Engineer: What surface does this minibinder cover on its target, a DUF3788 family protein from Bacteroidota?

Target: MNETMLLREKEVIPDDHTLEMAMGIVYPVYHKLMNIIKSEANGLTCQWNYYNDGKAWLMKAVWKKKTVFWLSVWEGYFKVGFFFTEKTITGIHELPISQMIKDSIPDARPVGRLIPLSINVEKTDQTDDLIQLVNYKKHLK

Starting binder: MFSRRMFLKMYLLALLDAIDHGEGSEEEKEELAKEAEEVIEELSNPEDDTEESLKEVMDEYNEHQ

Modelled complex:
Amino acid sequence: MNETMLLREKEVIPDDHTLEMAMGIVYPVYHKLMNIIKSEANGLTCQWNYYNDGKAWLMKAVWKKKTVFWLSVWEGYFKVGFFFTEKTITGIHELPISQMIKDSIPDARPVGRLIPLSINVEKTDQTDDLIQLVNYKKHLK
Amino acid sequence: MFSRRMFLKMYLLALLDAIDHGEGSEEEKEELAKEAEEVIEELSNPEDDTEESLKEVMDEYNEHQ
């Protein structure tokens, strides 16, 4: 997988045109995902912020006051990152999502109390799994 | 490709969200708060710190609250 992060210039605001140029053939996947999560039924809002220490624009997807995921743009894909607790990560194994995602959950390298789950998104058929994860995260109590 | 400091900023935001809006007992939230203090201390380290690192996290968190 290519590990070159894009959107590195603070002055290049990630508007739709910039995102389309940066993402290329994966932009339709991004656009579809955004339409679904921002819809009235799902109700997420999205905020782009520039992080000076990392010199990159990242998007934060929020439902009400809860951060659901972060998104970063890479050459050839975009990355969707979630954080779960030790307790809430177990429910992911019960979701009707690909075994590849379940197998990617870190078992030997917890950063601390929160467990990161990252998905490299490059194809439209990954959207259903992402929505399952989004709905799982947003409704955790 | 995330630098350690950038990752820790995202991680701190996730800790604060879990404390304020997550599930768990008060004991679990207390453990998350202790970890948040450790991350805040690392982000405040003068040798590795830009003067804006922690301020960026808190401004972003407070803005979405």

Analyst: It covers strands bearing the target's Tyr51, Leu58, Trp70 and Phe83, flanked by loops carrying Asp53, Lys65, Arg113 and Leu114. The binder's first helix lies across the hydrophobic middle, while its second and third reach the charged edges. All structures and binding effects here are computed predictions, not laboratory measurements.

Engineer: How does the first round go, with lysine in place of the binder's Tyr11 and leucine in place of its Glu23?

Analyst: Predicted affinity falls sharply, and no reliable pose emerges. Tyr11, on the first helix, lay against the target's Phe83, Val111 and Leu114 and hydrogen-bonded to loop backbone. Lysine probably suits that greasy patch poorly, though the loop mutation at Glu23 may contribute.

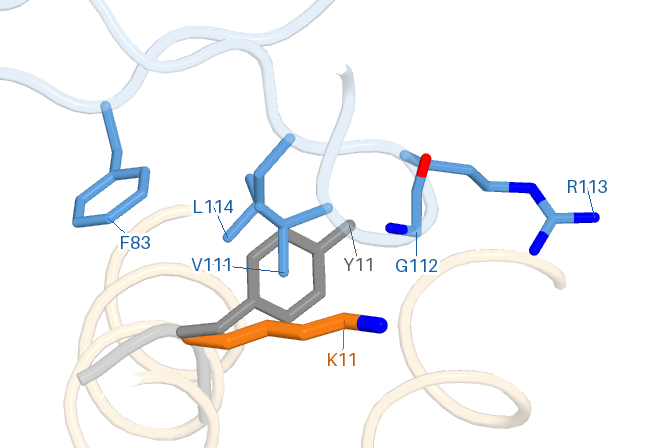
Lysine (orange) in place of Tyr11 (gray), with target residues including Phe83 and Leu114 in blue. Here and below, any dashes link polar atoms that lie close in one sampled model; the discussion ignores those that don't recur across predictions.

Engineer: What about alanine in place of Leu15, lysine in place of Glu31 and asparagine in place of Leu32?

Analyst: That is predicted to be very damaging. Leu15 touched the target's Leu114, while the other two, on the second helix, held its Arg113. The new pose is uncertain, but reversing Glu31's charge would forfeit a salt bridge.

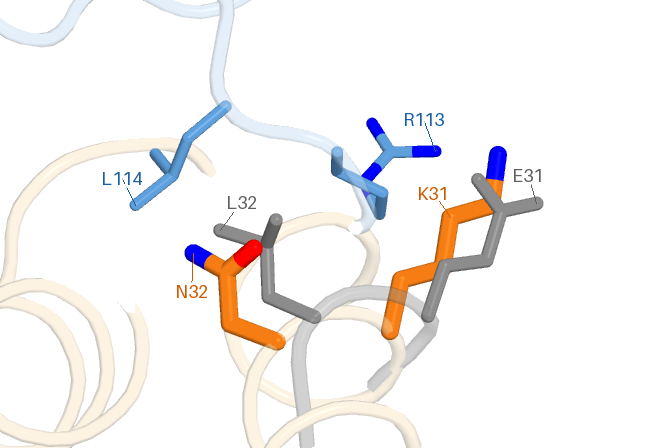
Lysine in place of Glu31 and asparagine in place of Leu32, near target Arg113.

Engineer: Glycine in place of Ala14, with leucine in place of Glu35?

Analyst: This is far less likely to bind, by the model, and cannot be placed reliably. Ala14 sat against the target's Trp70 and Phe83. Glycine may loosen the first helix, and leucine cannot reproduce Glu35's hydrogen bond to the backbone of target Arg113.

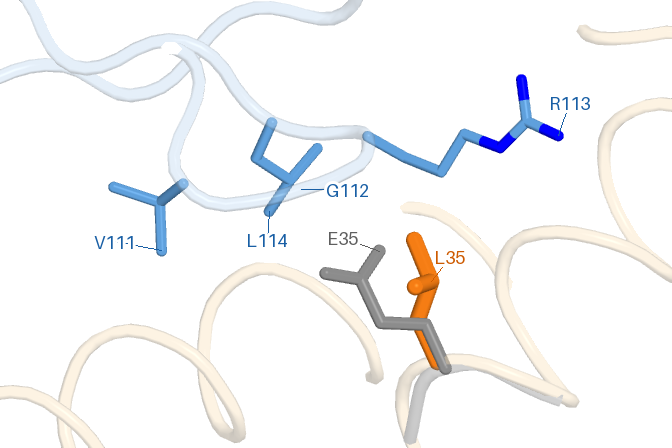
Leucine in place of Glu35, overlaid on the earlier pose near target Gly112 and Arg113.

Engineer: On the third helix, lysine in place of Glu56 and glutamine in place of Glu60?

Analyst: Predicted affinity falls. Lysine drops a hydrogen bond to the target's Asn52. Glutamine keeps one to target Tyr51 but, being neutral, loses the salt bridge to target Lys60. Either loss could matter.

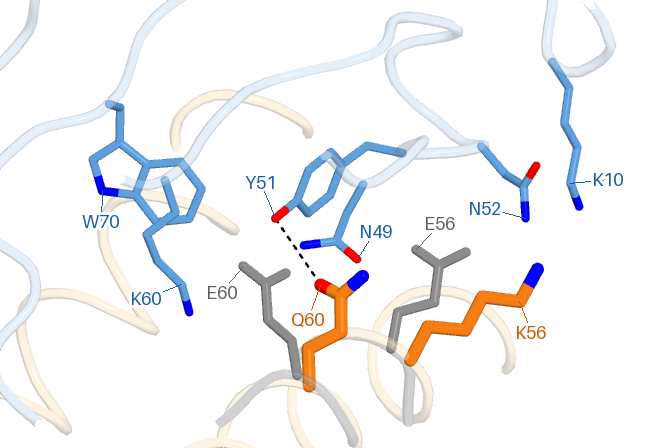
Lysine in place of Glu56 and glutamine in place of Glu60, near target Tyr51, Asn52 and Lys60.

Engineer: Phenylalanine in place of Met6 and aspartate in place of Glu56?

Analyst: The pair is predicted to be tolerated, without gain. The ring keeps methionine's contacts and adds the target's Asp53, while the shorter acid loses target Asn52. These may offset each other, and the starting design remains the current lead.

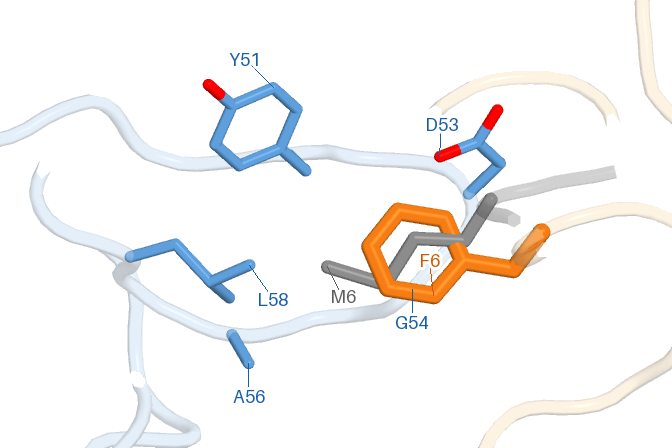
Phenylalanine in place of Met6, near target Tyr51, Asp53 and Leu58.

Engineer: Valine in place of Ala14 and aspartate in place of Glu35?

Analyst: This is expected to be a much weaker binder, with no dependable pose. Branched valine may crowd the target's aromatic rings, and aspartate may fall short of the backbone that glutamate reached.

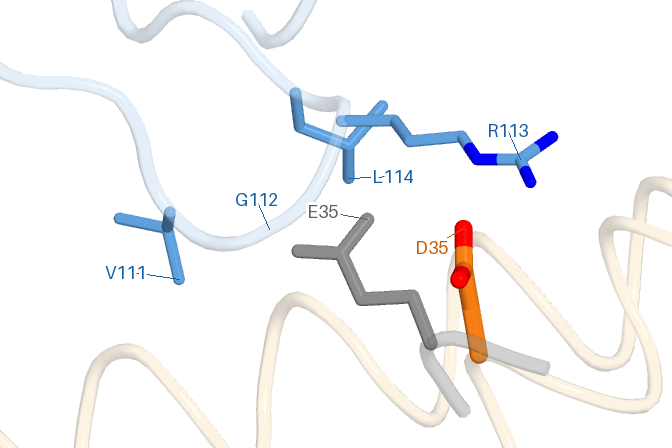
Aspartate in place of Glu35, near target Gly112 and Arg113.

Engineer: Serine in place of Met6, arginine in place of Tyr11 and isoleucine in place of His21?

Analyst: Predicted affinity falls steeply. These first-helix residues met the target's Leu58, Phe83 and Lys65, respectively. The new arrangement is unclear, but making two hydrophobic contacts polar is a plausible cause.

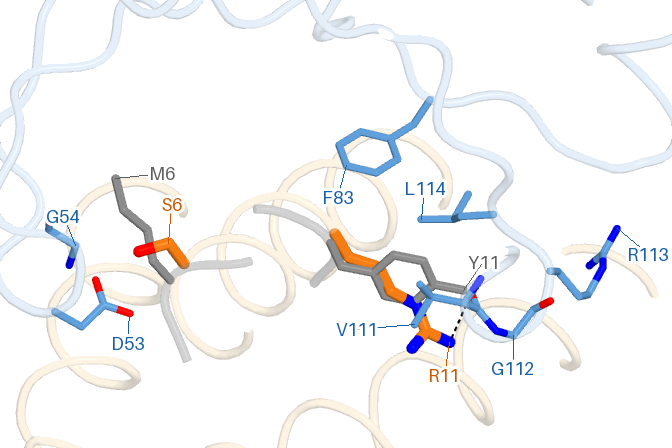
Arginine in place of Tyr11 and serine in place of Met6, near target Phe83 and Gly54.

Engineer: Tyrosine in place of Leu13 and leucine in place of Ala14?

Analyst: The design is much less likely to bind, by the model. Both original residues rested on the target's Trp70. Added bulk may hold the helix off that surface, though there is no trustworthy structure to show it.

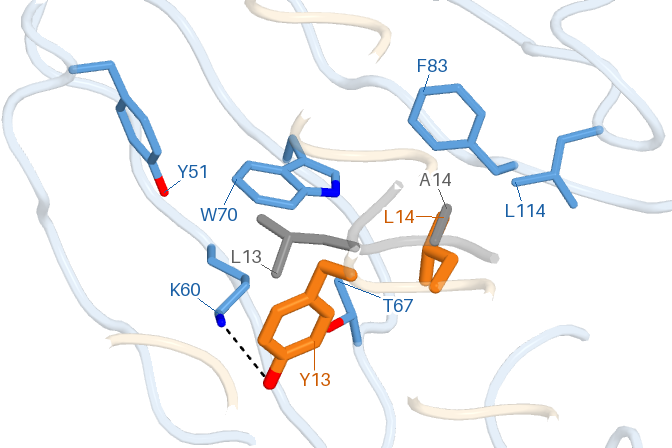
Tyrosine in place of Leu13 and leucine in place of Ala14, near target Trp70 and Phe83.

Engineer: Arginine in place of Ala14 and glycine in place of Glu23?

Analyst: Together they are predicted to be severely damaging, leaving the pose unresolved. Arginine would bring bulk and charge to a snug aromatic site, while glycine removes the side chain that touched the target's Leu140 and Lys141.

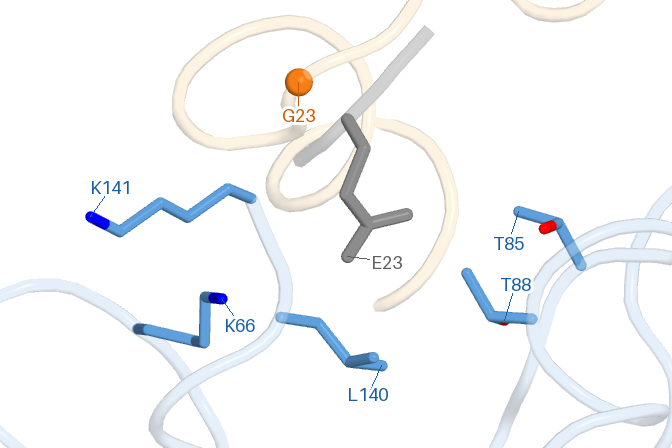
Glycine in place of Glu23, overlaid on the earlier pose near target Leu140 and Lys141.

Engineer: Tyrosine in place of Met10, with asparagine in place of both Ser53 and Glu56?

Analyst: Predicted affinity holds about level, so the current lead stays. The binder shifts, and tyrosine trades the target's Trp70 for Gly54. Both asparagines lose their predecessors' hydrogen bonds, perhaps balanced by a new salt bridge from binder Asp17 to target Lys60.

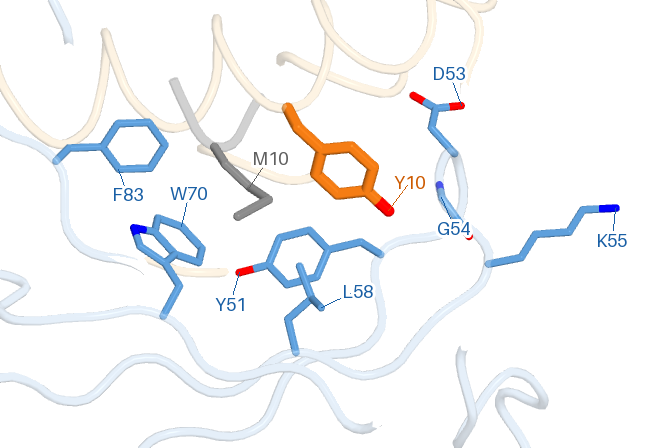
Tyrosine in place of Met10, near target Gly54, Leu58 and Trp70.

Engineer: Aspartate in place of both Ala14 and Glu23, with asparagine in place of His21?

Analyst: A far weaker binder is expected, without a credible pose. Burying an acid against the target's Trp70 and Phe83 is the likely cost, although the other mutations cannot be cleared.

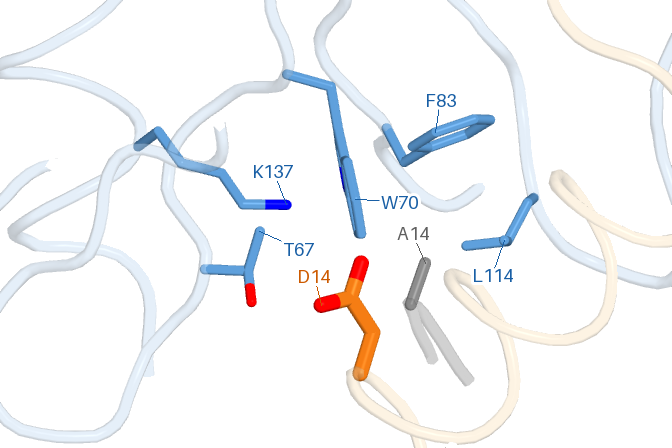
Aspartate in place of Ala14, near target Trp70 and Phe83.

Engineer: Asparagine in place of Phe2 and glutamine in place of Glu35?

Analyst: Predicted affinity falls, and the placement becomes uncertain. Phe2, in the opening loop, covered the target's Met5, Leu58 and Ser72, which small, polar asparagine probably does poorly. Losing Glu35's charge beside target Arg113 may also hurt.

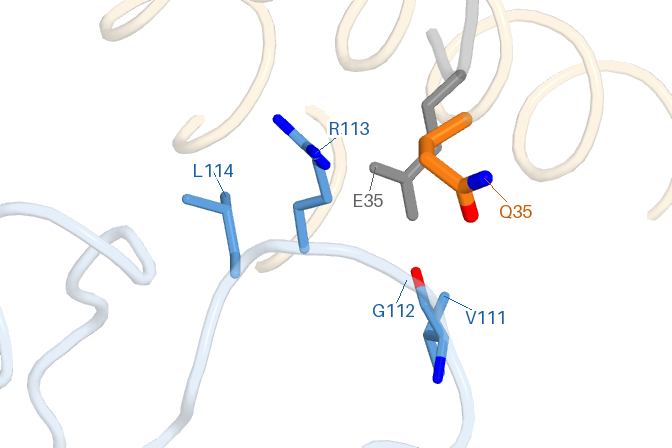
Glutamine in place of Glu35, near target Gly112 and Arg113.

Engineer: Leucine in place of Met6, phenylalanine in place of Leu13 and serine in place of Asp17?

Analyst: This is expected to be a much stronger binder and becomes the current lead. Leucine keeps the target's Tyr51, Gly54 and Leu58, phenylalanine reaches its Lys60 as well as Trp70, and serine preserves a hydrogen bond to its Thr67 backbone. Binder Phe2 also gains target Trp74. Broader packing may explain the gain, but no single mutation can be credited.

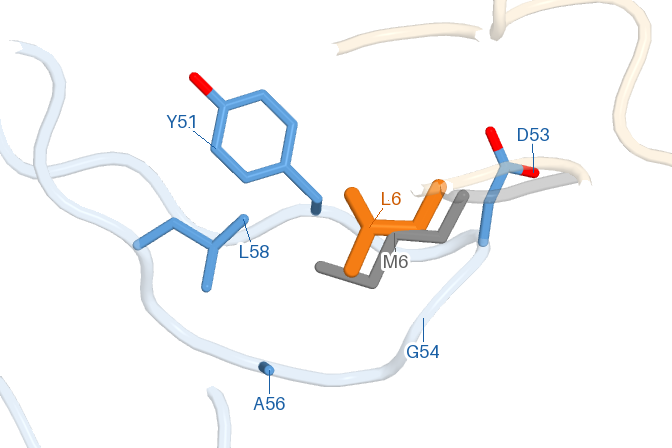
Leucine in place of Met6, near target Tyr51, Gly54 and Leu58.

Engineer: On that design, asparagine in place of His21 and threonine in place of Ser25?

Analyst: They are predicted to be tolerated, with little change, and are not kept. Asparagine retains the target's Lys66 but loses Lys65, while threonine, in a loop, touches target Lys87 as serine did.

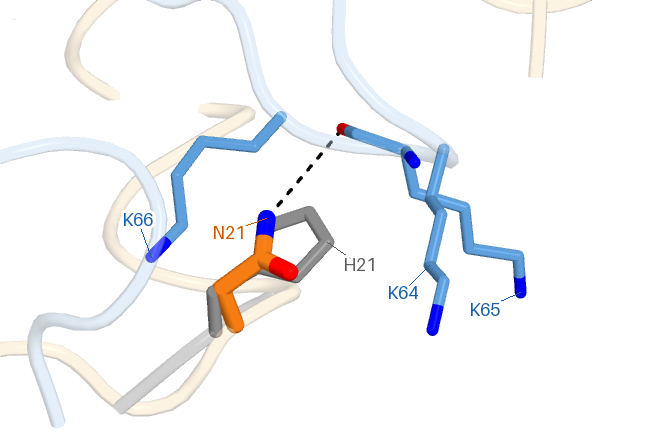
Asparagine in place of His21, near target Lys65 and Lys66.

Engineer: Serine in place of Glu51 and glutamine in place of His64?

Analyst: Predicted affinity rises, and both carry forward. On the third helix, glutamine keeps histidine's hydrogen bond to the target's Lys60, adds others to its Thr67 and Lys65 backbone, and touches its Val62. That network seems the likelier cause, since the loop serine only grazes target Asp53, though removing a nearby negative charge could help.

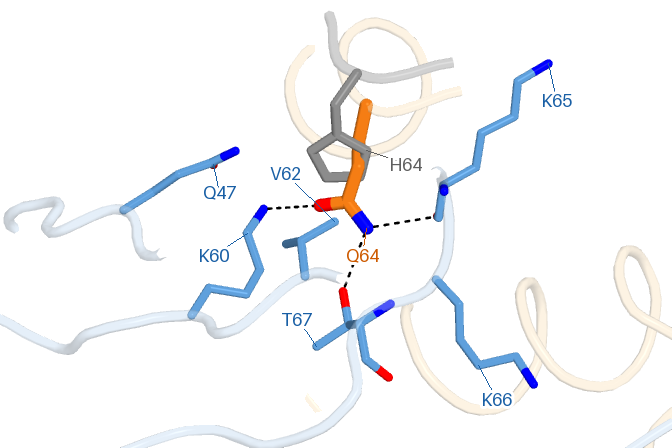
Glutamine in place of His64, near target Lys60, Val62, Lys65 and Thr67.

Engineer: Phenylalanine in place of Lys9 and glutamine in place of Leu32?

Analyst: This round is predicted to be highly damaging, with no settled pose. Lys9 lay against the target's Tyr51, and Leu32 against its Arg113. A rigid ring may fit badly, or glutamine may weaken the second helix's hydrophobic packing.

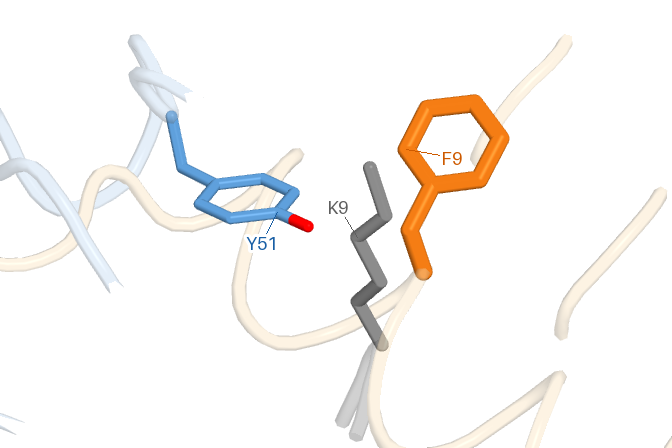
Phenylalanine in place of Lys9, overlaid on the earlier pose near target Tyr51.

Engineer: Glycine in place of Ala14 and asparagine in place of His21?

Analyst: The pair is predicted to be advantageous and joins the current lead. Glycine gives up the target's Phe83 and asparagine its Lys65, so their own contacts do not explain it. Elsewhere, binder Ser17 regains a hydrogen bond to the backbone of target Thr67, and binder Glu28 gains one to target Thr85. Glycine's earlier setback may therefore reflect the accompanying Glu35 mutation or the different background.

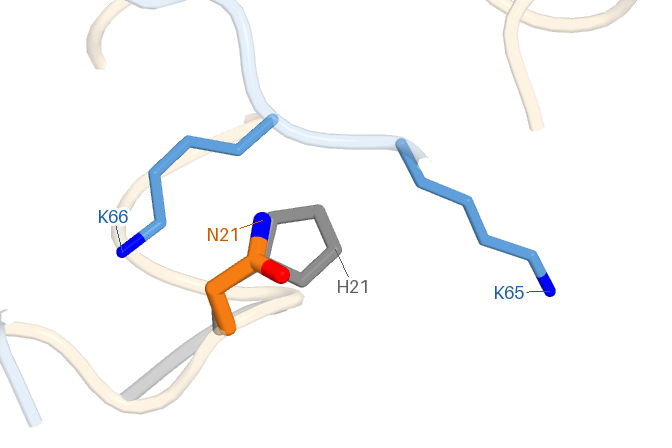
Asparagine in place of His21, near target Lys65 and Lys66.

Engineer: Which design is best overall?

Analyst: That one, with predicted affinity far above the start. It carries Leu6, Phe13, Gly14, Ser17, Asn21, Ser51 and Gln64: MFSRRLFLKMYLFGLLSAIDNGEGSEEEKEELAKEAEEVIEELSNPEDDTSESLKEVMDEYNEQQ

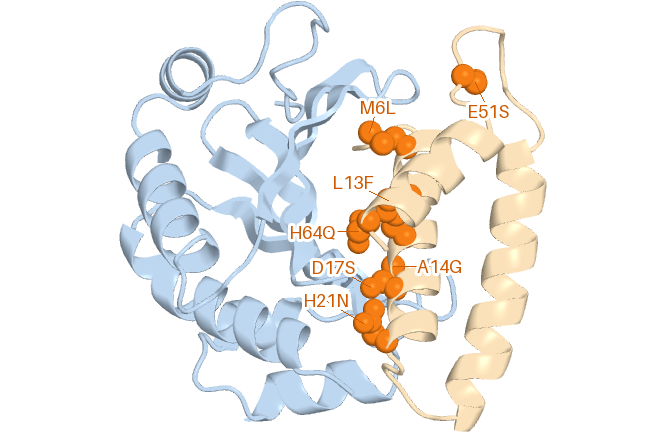
The final complex, with the target pale blue, the binder pale orange and mutated side chains as orange spheres.

Engineer: So what does this target want from a binder?

Analyst: The predictions favor a hydrophobic face, built from binder Phe2, Leu6, Phe7, Met10, Tyr11, Phe13 and Leu15, over the target's Leu58, Trp70, Phe83 and Leu114, with a tiny residue at binder position 14. At the edges, they favor binder Glu31 and Glu35 beside target Arg113, binder Glu60 beside target Lys60, and hydrogen bonds from binder Ser17 and Gln64 around target Thr67. They disfavor bulk or charge at binder position 14, positive residues at 11, polar ones at 32 and replacing Glu35, though each warning comes from mutations made in combination.